Side-chain swaps in a nanobody against a clostridial anti-sigma factor antagonist

The site on this anti-sigma factor antagonist from Clostridia posed a problem of mixed chemistry. Its helices and loops placed greasy leucines and methionines beside arginines and small polar groups, so a binder had to cover nonpolar surface without stranding charges or hydrogen-bonding groups away from water. All structures and binding effects described here were computed, and none was measured.

Target sequence: MENLILDFTGDTLTAVLMGDMDHHGVASVRTQIDDAMFRLMPKTLCIELSGVEFMDSSGLGLILGRYQKAADLGIEVTLSNPSPRTERLIVMTGIDKMIKIKEKEV

Starting nanobody: QVQLVESGGGLVQAGGSLRLSCAASGSISGFAINGWYRQAPGKQRDFLAVILDDGSTNYADSVKGRFTISRDNAKNTAYLQMNSLKVEDTAVYYCAALVNIASGEQYWGQGTQVTVSS

Folding the sequences together gives this model.
């Protein structure tokens, strides 16, 4: 099952997350994003959430950990298109205070 | 049913320290997420700190370096150690928790008053 699509266009690495971002879903995703950031050194990492069906603390930890690693590399992080449920978790954990959330235009 | 009870609030001089506790009651096996928030009179509730079940933490910039969140899973209790308190830290402090992320239900305490005098 594919949980991640990576796209590098311009200076932006986009990580499209799909499916469940729980304990099982995040392990491979973490490694792939980290490898891509290190190899490509983008200016921005965009974590695209529109395909995320479920997220728990493992998924939130994935986001926080990628933010910290990106910051160590000088890479800015944004989140895009969280579901209403995912957005509530992002807001509850204060992630929205550190990472910009972008909404897809209708 | 889960109930959260905050304790440890009170009156403290600026520069002082307080440790808040958030104890859970009821039949639970632990928390996925614990958080602390505060609300000054007439203001919105502000995020302060969160701790995830993997030990990851996040802090608001206004308290980073001064406040430390921790938890004791054996006691189902979260803590907020507040150091170098300032008058602007005066607020009602709330704890919150998610026990089961699948349900998405958040539990909130009743709040504990912290007053910092100059």
């Amino acid at each position: 099952m594919e949980n991640l699509i990576l796209d590098f266009t311009g200076d932006t690495l986009t990580a499209v997350l799909m499916g469940d971002m729980d304990h099982h879903g995040v392990a491979s995703v973490r490694t792939q994003i980290d490898d891509a950031m290190f190899r490509l050194m983008p200016k921005t990492l965009c974590i695209e959430l529109s395909g995320v069906e479920f997220m728990d603390s493992s998924g939130l930890g994935l986001i926080l950990g990628r933010y910290q690693k990106a910051a160590d590399l000088g890479i800015e992080v944004t989140l895009s298109n969280p579901s209403p449920r995912t957005e509530r978790l992002i807001v509850m954990t204060g992630i929205d205070k550190m990472i910009k959330i972008k909404e897809k235009e209708v | 049913q889960v109930q959260l009870v905050e304790s440890g609030g009170g009156l403290v001089q600026a520069g002082g320290s307080l440790r808040l506790s958030c104890a859970a009651s009821g039949s639970i096996s632990g928390f996925a997420i614990n958080g602390w928030y505060r609300q000054a009179p007439g203001k919105q509730r502000d995020f302060l700190a969160v701790i995830l079940d993997d030990g990851s933490t996040n802090y608001a910039d206004s308290v980073k370096g001064r406040f430390t969140i921790s938890r004791d899973n054996a006691k189902n209790t979260a803590y907020l150690q507040m150091n170098s308190l300032k008058v602007e830290d005066t607020a009602v402090y709330y704890c919150a928790a998610l026990v089961n992320i699948a349900s998405g239900e958040q539990y909130w305490g009743q709040g504990t008053q912290v007053t910092v005098s100059s």

Residues are numbered sequentially along each chain, not by an antibody scheme, and swaps always refer to the binder. In the starting model, the binder's CDR1, CDR2 and nearby framework lay against the target's Met92, Thr93 and Gly94, with CDR2 extending to the helix bearing Ser57, Leu60 and Leu64. CDR3 reached the target's Phe54 loop, Arg85 and Met92. Each candidate was built from the running best and compared with it.

Candidate 1. Ile33→Leu in CDR1, with Val50→Thr and Leu52→Phe in CDR2, underperformed in silico. The original side chains at 33 and 50 had rested against the target's Thr93, and the one at 52 against its Leu60. Altered branching, a new hydroxyl and a bulky ring may have disturbed this nonpolar patch, but the candidate could not be placed reliably on the target.

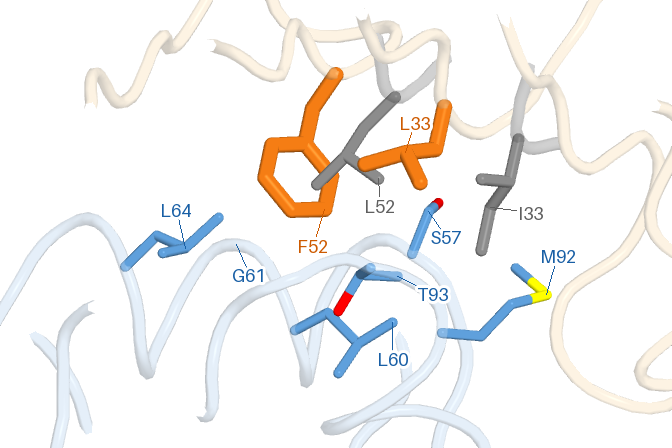
Leu52→Phe and Ile33→Leu are shown near the target's Leu60, Met92 and Thr93, with old side chains in gray, new ones in orange and target residues in blue. Here and below, any dashes link polar atoms that lie close in one sampled model; the discussion ignores those that don't recur across predictions.

Candidate 2. Leu52→Thr in CDR2, plus Leu98→Ser and Ser103→Lys in CDR3, was predicted to be harmful. The two leucines had covered the target's Leu60 and Met92, while binder Ser103 had grazed its Arg85. No dependable pose emerged. Smaller polar side chains probably made poorer covers, and lysine may have been unwelcome beside arginine.

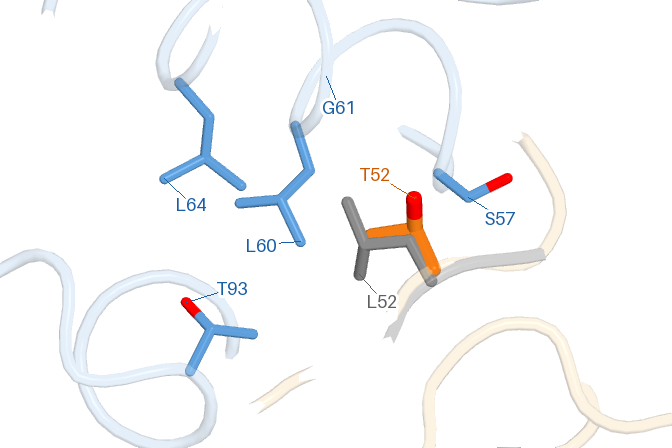
Leu52→Thr is shown beside the target's Ser57, Leu60 and Thr93.

Candidate 3. Three CDR3 swaps, Leu98→Phe, Ile101→Tyr and Gly104→Ala, outperformed the starting design in silico by a wide margin. Phe98 kept leucine's contact with the target's Met92 and added Arg88 and Leu89. Tyr101 lost isoleucine's backbone hydrogen bond to the target's Arg85, but spread beyond Phe54, Asp56 and Ser57 to Met55 and Leu89. Ala104 made a backbone hydrogen bond to the target's Arg88, where glycine had only brushed Arg85. Broader coverage plausibly outweighed the losses, which included binder Asn58's contact with target Leu64. All three swaps were carried forward.

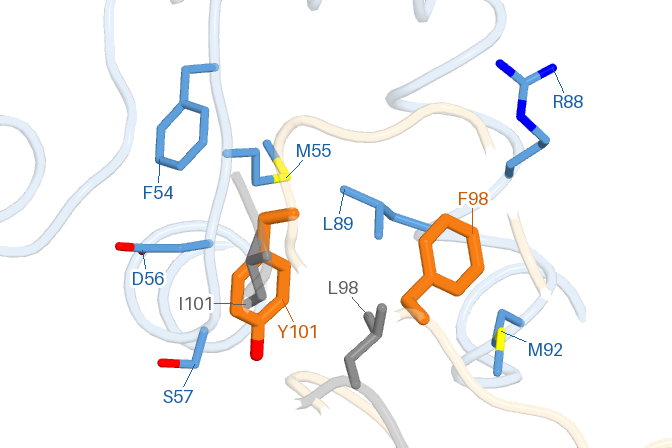
Ile101→Tyr and Leu98→Phe are shown with the target's Phe54 to Ser57, Arg88, Leu89 and Met92.

Candidate 4. Phe98→Ile and Ser103→Thr, both in CDR3, were predicted to be helpful. Isoleucine retained only the target's Met92 among the ring's partners, so the extra aromatic contacts were apparently dispensable. Thr103 formed a backbone hydrogen bond to the target's Arg88, whereas serine had scarcely met Arg85. Both new residues branch close to the backbone and may have steadied the loop. The pair joined the running best.

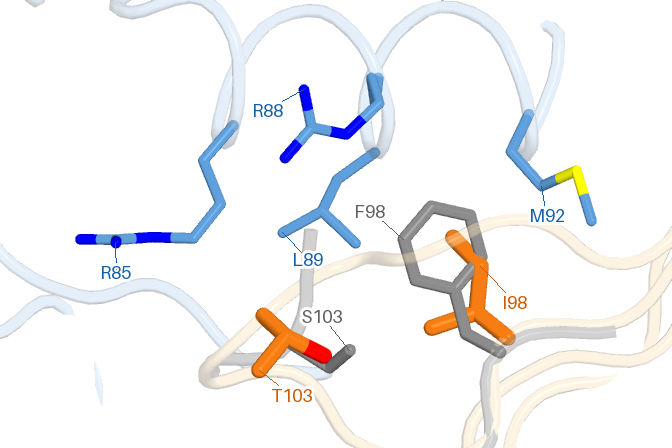
Phe98→Ile and Ser103→Thr appear against the target's Arg85, Arg88, Leu89 and Met92.

Candidate 5. With Leu52→Met in CDR2 and Ala104→Arg in CDR3, the design underperformed badly in silico. Methionine touched the target's Ser57 and Leu60, as leucine had. Arg104 preserved alanine's contacts with the target's Arg85, Arg88 and Leu89, but brought a positive charge close to Arg85. Binder Thr103 also lost its hydrogen bond, and framework Tyr37 its packing on target Met92. Repulsion was a likely cause, although the methionine could have contributed.

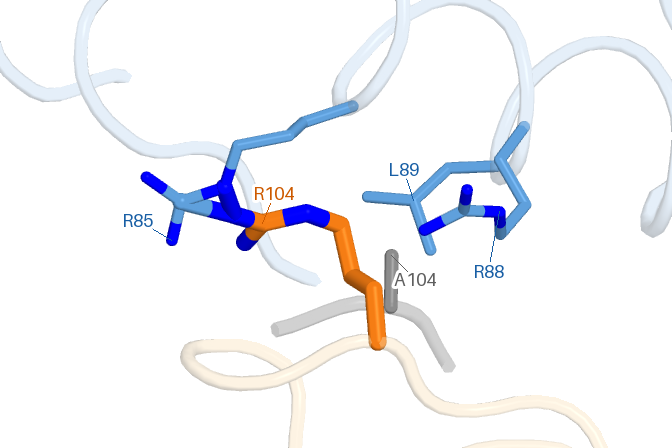
Ala104→Arg is shown among the target's Arg85, Arg88 and Leu89.

Candidate 6. Asp53→Ala and Asn58→Ser in CDR2, together with Thr103→Lys in CDR3, were predicted to be very harmful. Asp53 had only skimmed the target's Ser57, but Asn58 had hydrogen-bonded to the backbone of its Thr93, and Thr103 had used its own backbone to bond to Arg88. The new pose was too uncertain to interpret. Serine may have been too short to replace asparagine, and lysine again added positive charge near the target's arginines.

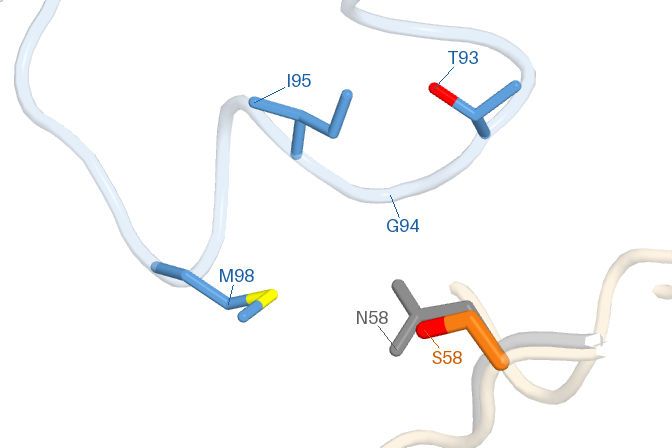
Asn58→Ser is shown near the target's Thr93, Gly94 and Met98, with the candidate laid onto the earlier pose.

Candidate 7. Leu52→Gly and Asp53→Arg in CDR2, with Tyr101→Asn in CDR3, fell far behind the running best in silico. The swaps removed the side chain lying on the target's Ser57 and Leu60, reversed a charge near Ser57, and took away the ring spanning its Phe54 loop and Leu89. Losing packing in two places was a plausible cause, though no trustworthy pose was available to confirm it.

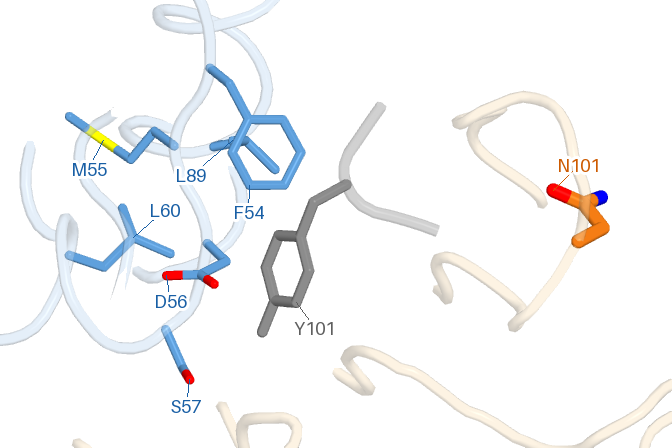
Tyr101→Asn, overlaid on the earlier pose, is drawn with the target's Phe54 to Ser57 and Leu89.

Candidate 8. A large predicted loss followed Asp54→Asn in CDR2 and Tyr101→Leu in CDR3. Binder Asp54 had pressed against the target's Ser57, whereas asparagine made only glancing contact with Ser57 and Ser58. Leu101 still met the target's Phe54, Asp56 and Leu89, but no longer Met55 or Ser57. Both swaps thus loosened contact around that serine, and hydrophobicity alone seemed a poor substitute for tyrosine's reach.

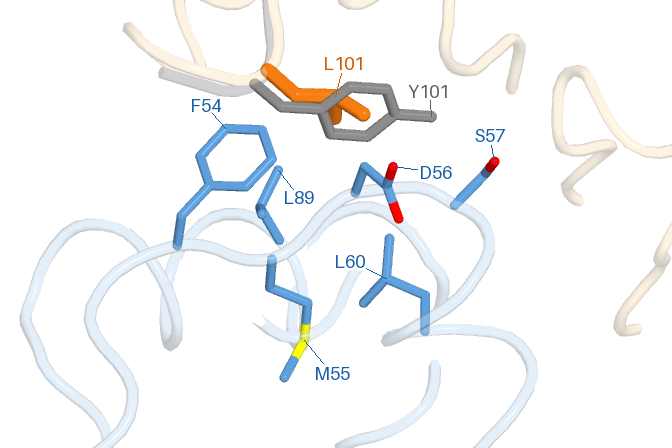
Tyr101→Leu is shown beside the target's Phe54, Met55, Asp56, Ser57 and Leu89.

Candidate 9. Asp53→Ser and Asn58→Ser in CDR2, combined with Ala102→Gly in CDR3, underperformed severely in silico. The aspartate had lain at the edge of the target's Ser57, the asparagine had bonded to its Thr93 backbone, and the alanine's backbone had bonded to Arg85. Glycine could in principle keep that last bond, but may have made the loop too flexible. With no convincing placement of the binder, this remained conjecture.

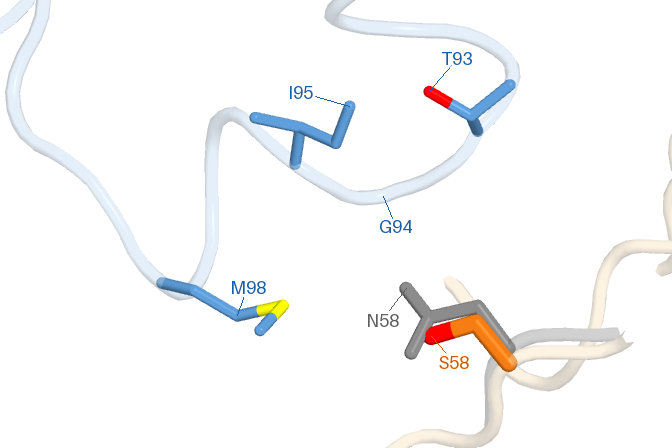
Asn58→Ser is superimposed on the earlier pose, next to the target's Thr93 to Ile95 and Met98.

Candidate 10. Leu52→Ile in CDR2 and Ala104→Gly in CDR3 were predicted to be harmful. Isoleucine stayed on the target's Ser57 but exchanged Leu60 for Thr93, showing how an isomer can pack differently. Gly104 kept the backbone hydrogen bond to the target's Arg88 and lost alanine's packing on Arg85 and Leu89. That bond therefore did not require alanine, whose methyl group seemed to offer a small nonpolar contact instead.

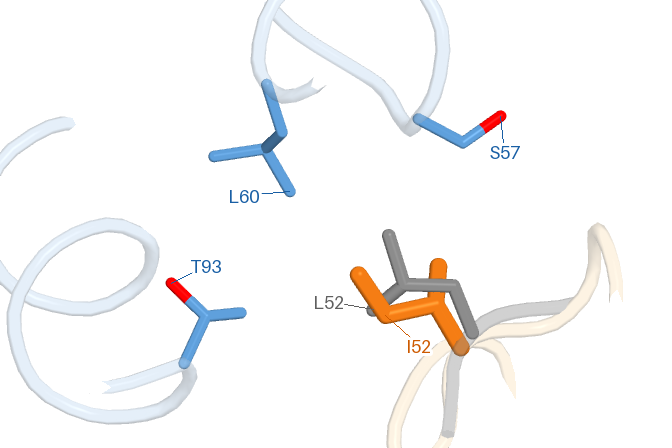
Leu52→Ile is shown with the target's Ser57, Leu60 and Thr93.

Candidate 11. The CDR3 pair Tyr101→Asp and Thr103→Tyr underperformed heavily in silico and yielded no reliable pose. The old tyrosine had lain across the target's Phe54 loop and Leu89, so aspartate would have put a negative charge near both greasy surface and the target's Asp56. A large ring at 103 may also have displaced the backbone that had bonded to target Arg88.

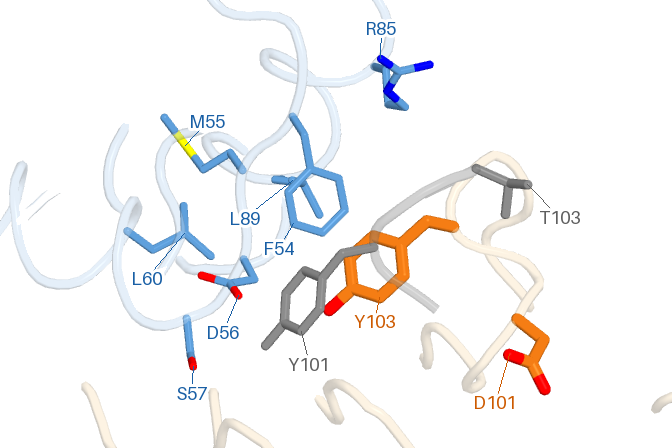
Tyr101→Asp and Thr103→Tyr are laid onto the earlier pose, near the target's Phe54, Asp56, Arg85 and Leu89.

Candidate 12. Leu52→Val in CDR2, alongside Tyr101→Trp and Ala102→Pro in CDR3, was predicted to be strongly harmful. Valine shortened the side chain that had reached the target's Leu60, and tryptophan enlarged the ring on its Phe54 loop. Proline, which lacks an amide hydrogen and restricts the chain, replaced a residue whose backbone had bonded to target Arg85. Any of these could have spoiled the fit, and the modelled pose was too doubtful to say which.

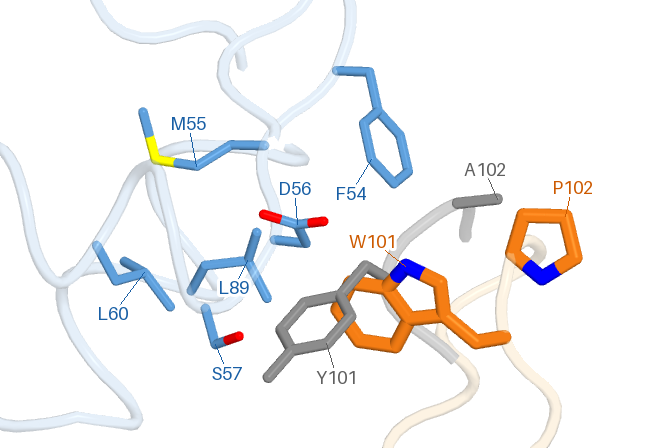
Tyr101→Trp and Ala102→Pro, placed on the earlier pose, appear with the target's Phe54 to Ser57 and Leu89.

Candidate 13. Ile33→Leu in CDR1, Asn58→Ala in CDR2 and Ala96→Ser in CDR3 produced a steep predicted decline. Leu33 held on to the target's Met92 but let go of Thr93. Ala58, with no side-chain amide, lost the hydrogen bond to the target's Thr93 backbone, and Ser96 only brushed the Met92 on which alanine had packed. All three swaps eroded contact with the same short stretch, suggesting that it served as an anchor.

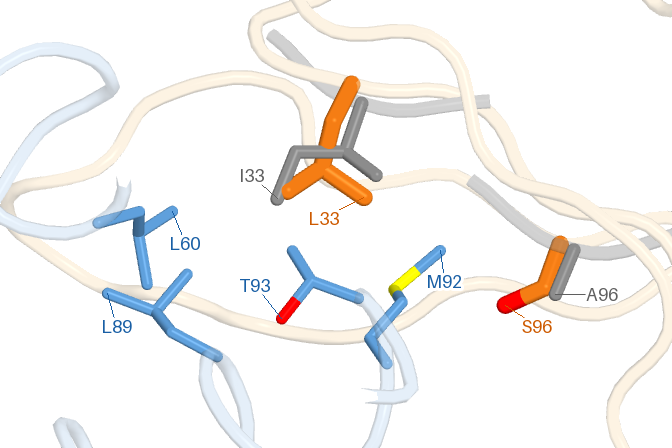
Ile33→Leu and Ala96→Ser are shown around the target's Met92 and Thr93.

Candidate 14. Ser56→Ile in CDR2, with Ala102→Arg and Gln106→Asp in CDR3, outperformed the running best in silico. Ile56 lightly touched the target's Ser57, Gly61 and Leu64, where serine had made no lasting contact. Arg102 kept the backbone bond to the target's Arg85 and added packing on Phe54, a good partner for arginine's flat guanidinium group. Asp106 settled against the target's Met92, whereas glutamine had only grazed Met92 and Arg88. Elsewhere, binder Asp54 gained a hydrogen bond to target Ser57, and framework Trp108 reached Met92. The gain could not be assigned to one swap, and all three were kept.

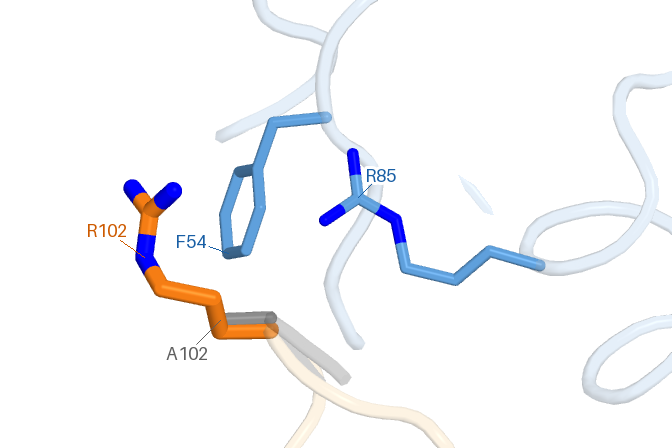
Ala102→Arg is shown with the target's Phe54 and Arg85.

Candidate 15. Ile33→Trp in CDR1 and Val50→Thr in CDR2 were predicted to be very harmful. Both positions still contacted the target's Thr93, and tryptophan added Met92. Binder Ile56 packed more firmly, and binder Asp106 formed a salt bridge with target Arg88. However, the binder's Tyr37 lost its packing on target Met92, and its Asp54 came away from Ser57. The large ring may have shifted the binder, or the new hydroxyl may have been costly to bury.

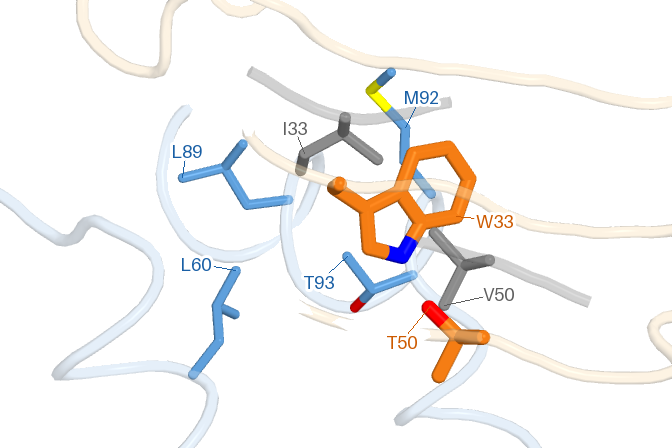
Ile33→Trp and Val50→Thr appear beside the target's Leu60, Leu89, Met92 and Thr93.

Candidate 16. Ile33→Pro in CDR1, with Tyr101→Asn and Ala104→Trp in CDR3, underperformed in silico. The pose shifted, and proline gave up isoleucine's contact with the target's Thr93. Asn101 left the target's Asp56 and Ser57 but hydrogen-bonded to its Met55 backbone and Thr86. Trp104 lay on the target's Pro84, Arg85 and Arg88, without alanine's Leu89 contact or backbone bond. Binder Asp53 also approached the like-charged target Asp56. The new polar bonds apparently did not repay these costs.

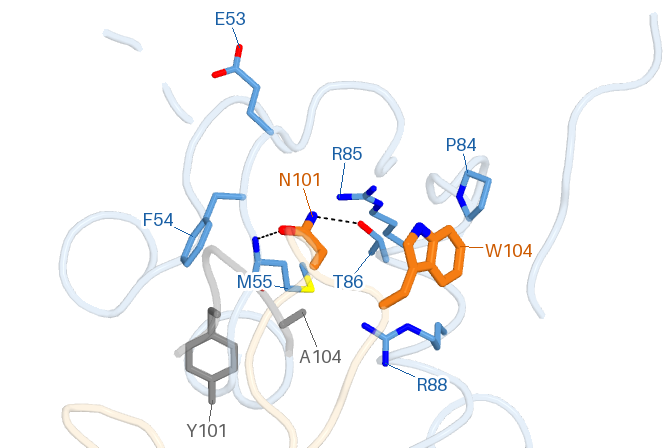
Tyr101→Asn and Ala104→Trp are shown near the target's Met55 and Pro84 to Thr86, with the old binder laid onto the new pose.

Candidate 17. Leu52→Phe and Ile56→Val in CDR2, plus Ala96→Ser in CDR3, trailed the running best by a long way in silico. Phe52 added the target's Thr93 to leucine's Ser57 and Leu60 contacts, Val56 lost isoleucine's light touch on the same Ser57 helix, and Ser96 stayed on target Met92. The binder's Asp53 lost a hydrogen bond to target Ser57, and its Asp54 no longer packed there. The ring may have crowded CDR2, but the contacts did not fully explain so large a loss.

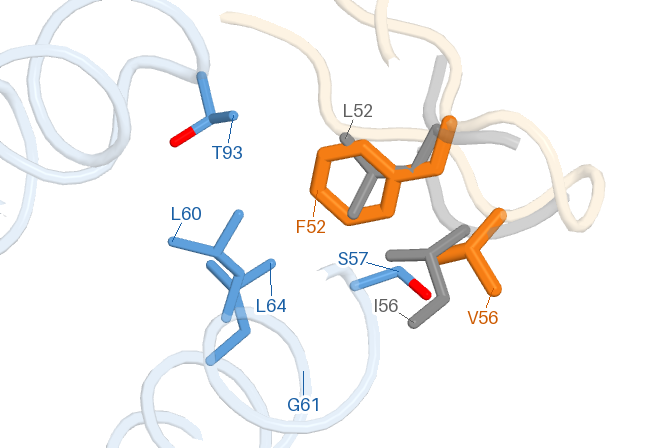
Leu52→Phe and Ile56→Val are drawn with the target's Ser57, Leu60, Gly61, Leu64 and Thr93.

Candidate 18. Ile33→Tyr in CDR1, with Leu52→Ile and Ile56→Tyr in CDR2, was predicted to be severely harmful. The replaced residues had met the target's Thr93, its Ser57 and Leu60, and the surface around its Gly61, respectively. Two added rings and a rebranched side chain may have been more than this region could accommodate, though no credible pose was found.

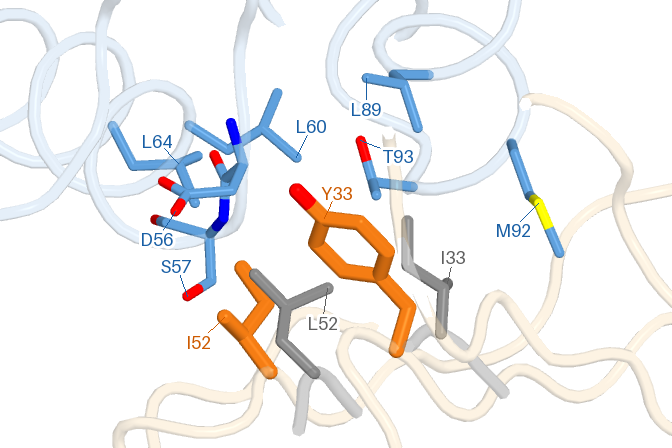
Ile33→Tyr and Leu52→Ile are shown near the target's Ser57, Leu60, Met92 and Thr93.

The best design overall was candidate 14, which far outperformed the starting nanobody in silico and had a confidently predicted interface. It carried Ser56→Ile, Leu98→Ile, Ile101→Tyr, Ala102→Arg, Ser103→Thr, Gly104→Ala and Gln106→Asp.

Final nanobody: QVQLVESGGGLVQAGGSLRLSCAASGSISGFAINGWYRQAPGKQRDFLAVILDDGITNYADSVKGRFTISRDNAKNTAYLQMNSLKVEDTAVYYCAAIVNYRTAEDYWGQGTQVTVSS

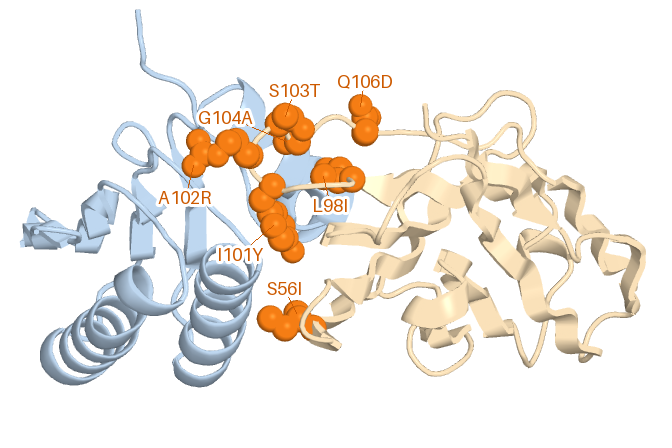
The whole final complex is shown with the target in pale blue, the binder in pale orange and the side chains that differ from the start as orange spheres.

Because swaps always came in groups, preferences at individual positions remained inferences. The predictions favored a close nonpolar fit around the target's Met92 and Thr93, supplied by the binder's Ile33, Val50, Ala96 and Ile98 and framework Tyr37, Phe47 and Trp108, with binder Asn58 and Tyr37 hydrogen-bonding to the target backbone. On the target's Ser57 helix, they favored leucine at binder position 52, since every candidate that replaced it lost ground, and aspartates at 53 and 54 to bond with the serine.

In CDR3, the predictions favored tyrosine at 101 to span the target's Phe54 loop and Leu89, followed by Arg102, Thr103 and Ala104, whose backbones bonded to the target's Arg85 and Arg88. They disfavored candidates with rings at binder positions 33 or 52, shorter side chains at 58, or serine at 96. Positive charge depended on placement: it was accommodated at 102, where it could lie on the target's Phe54, but appeared only in losing candidates at 103 and 104, beside the target's arginines.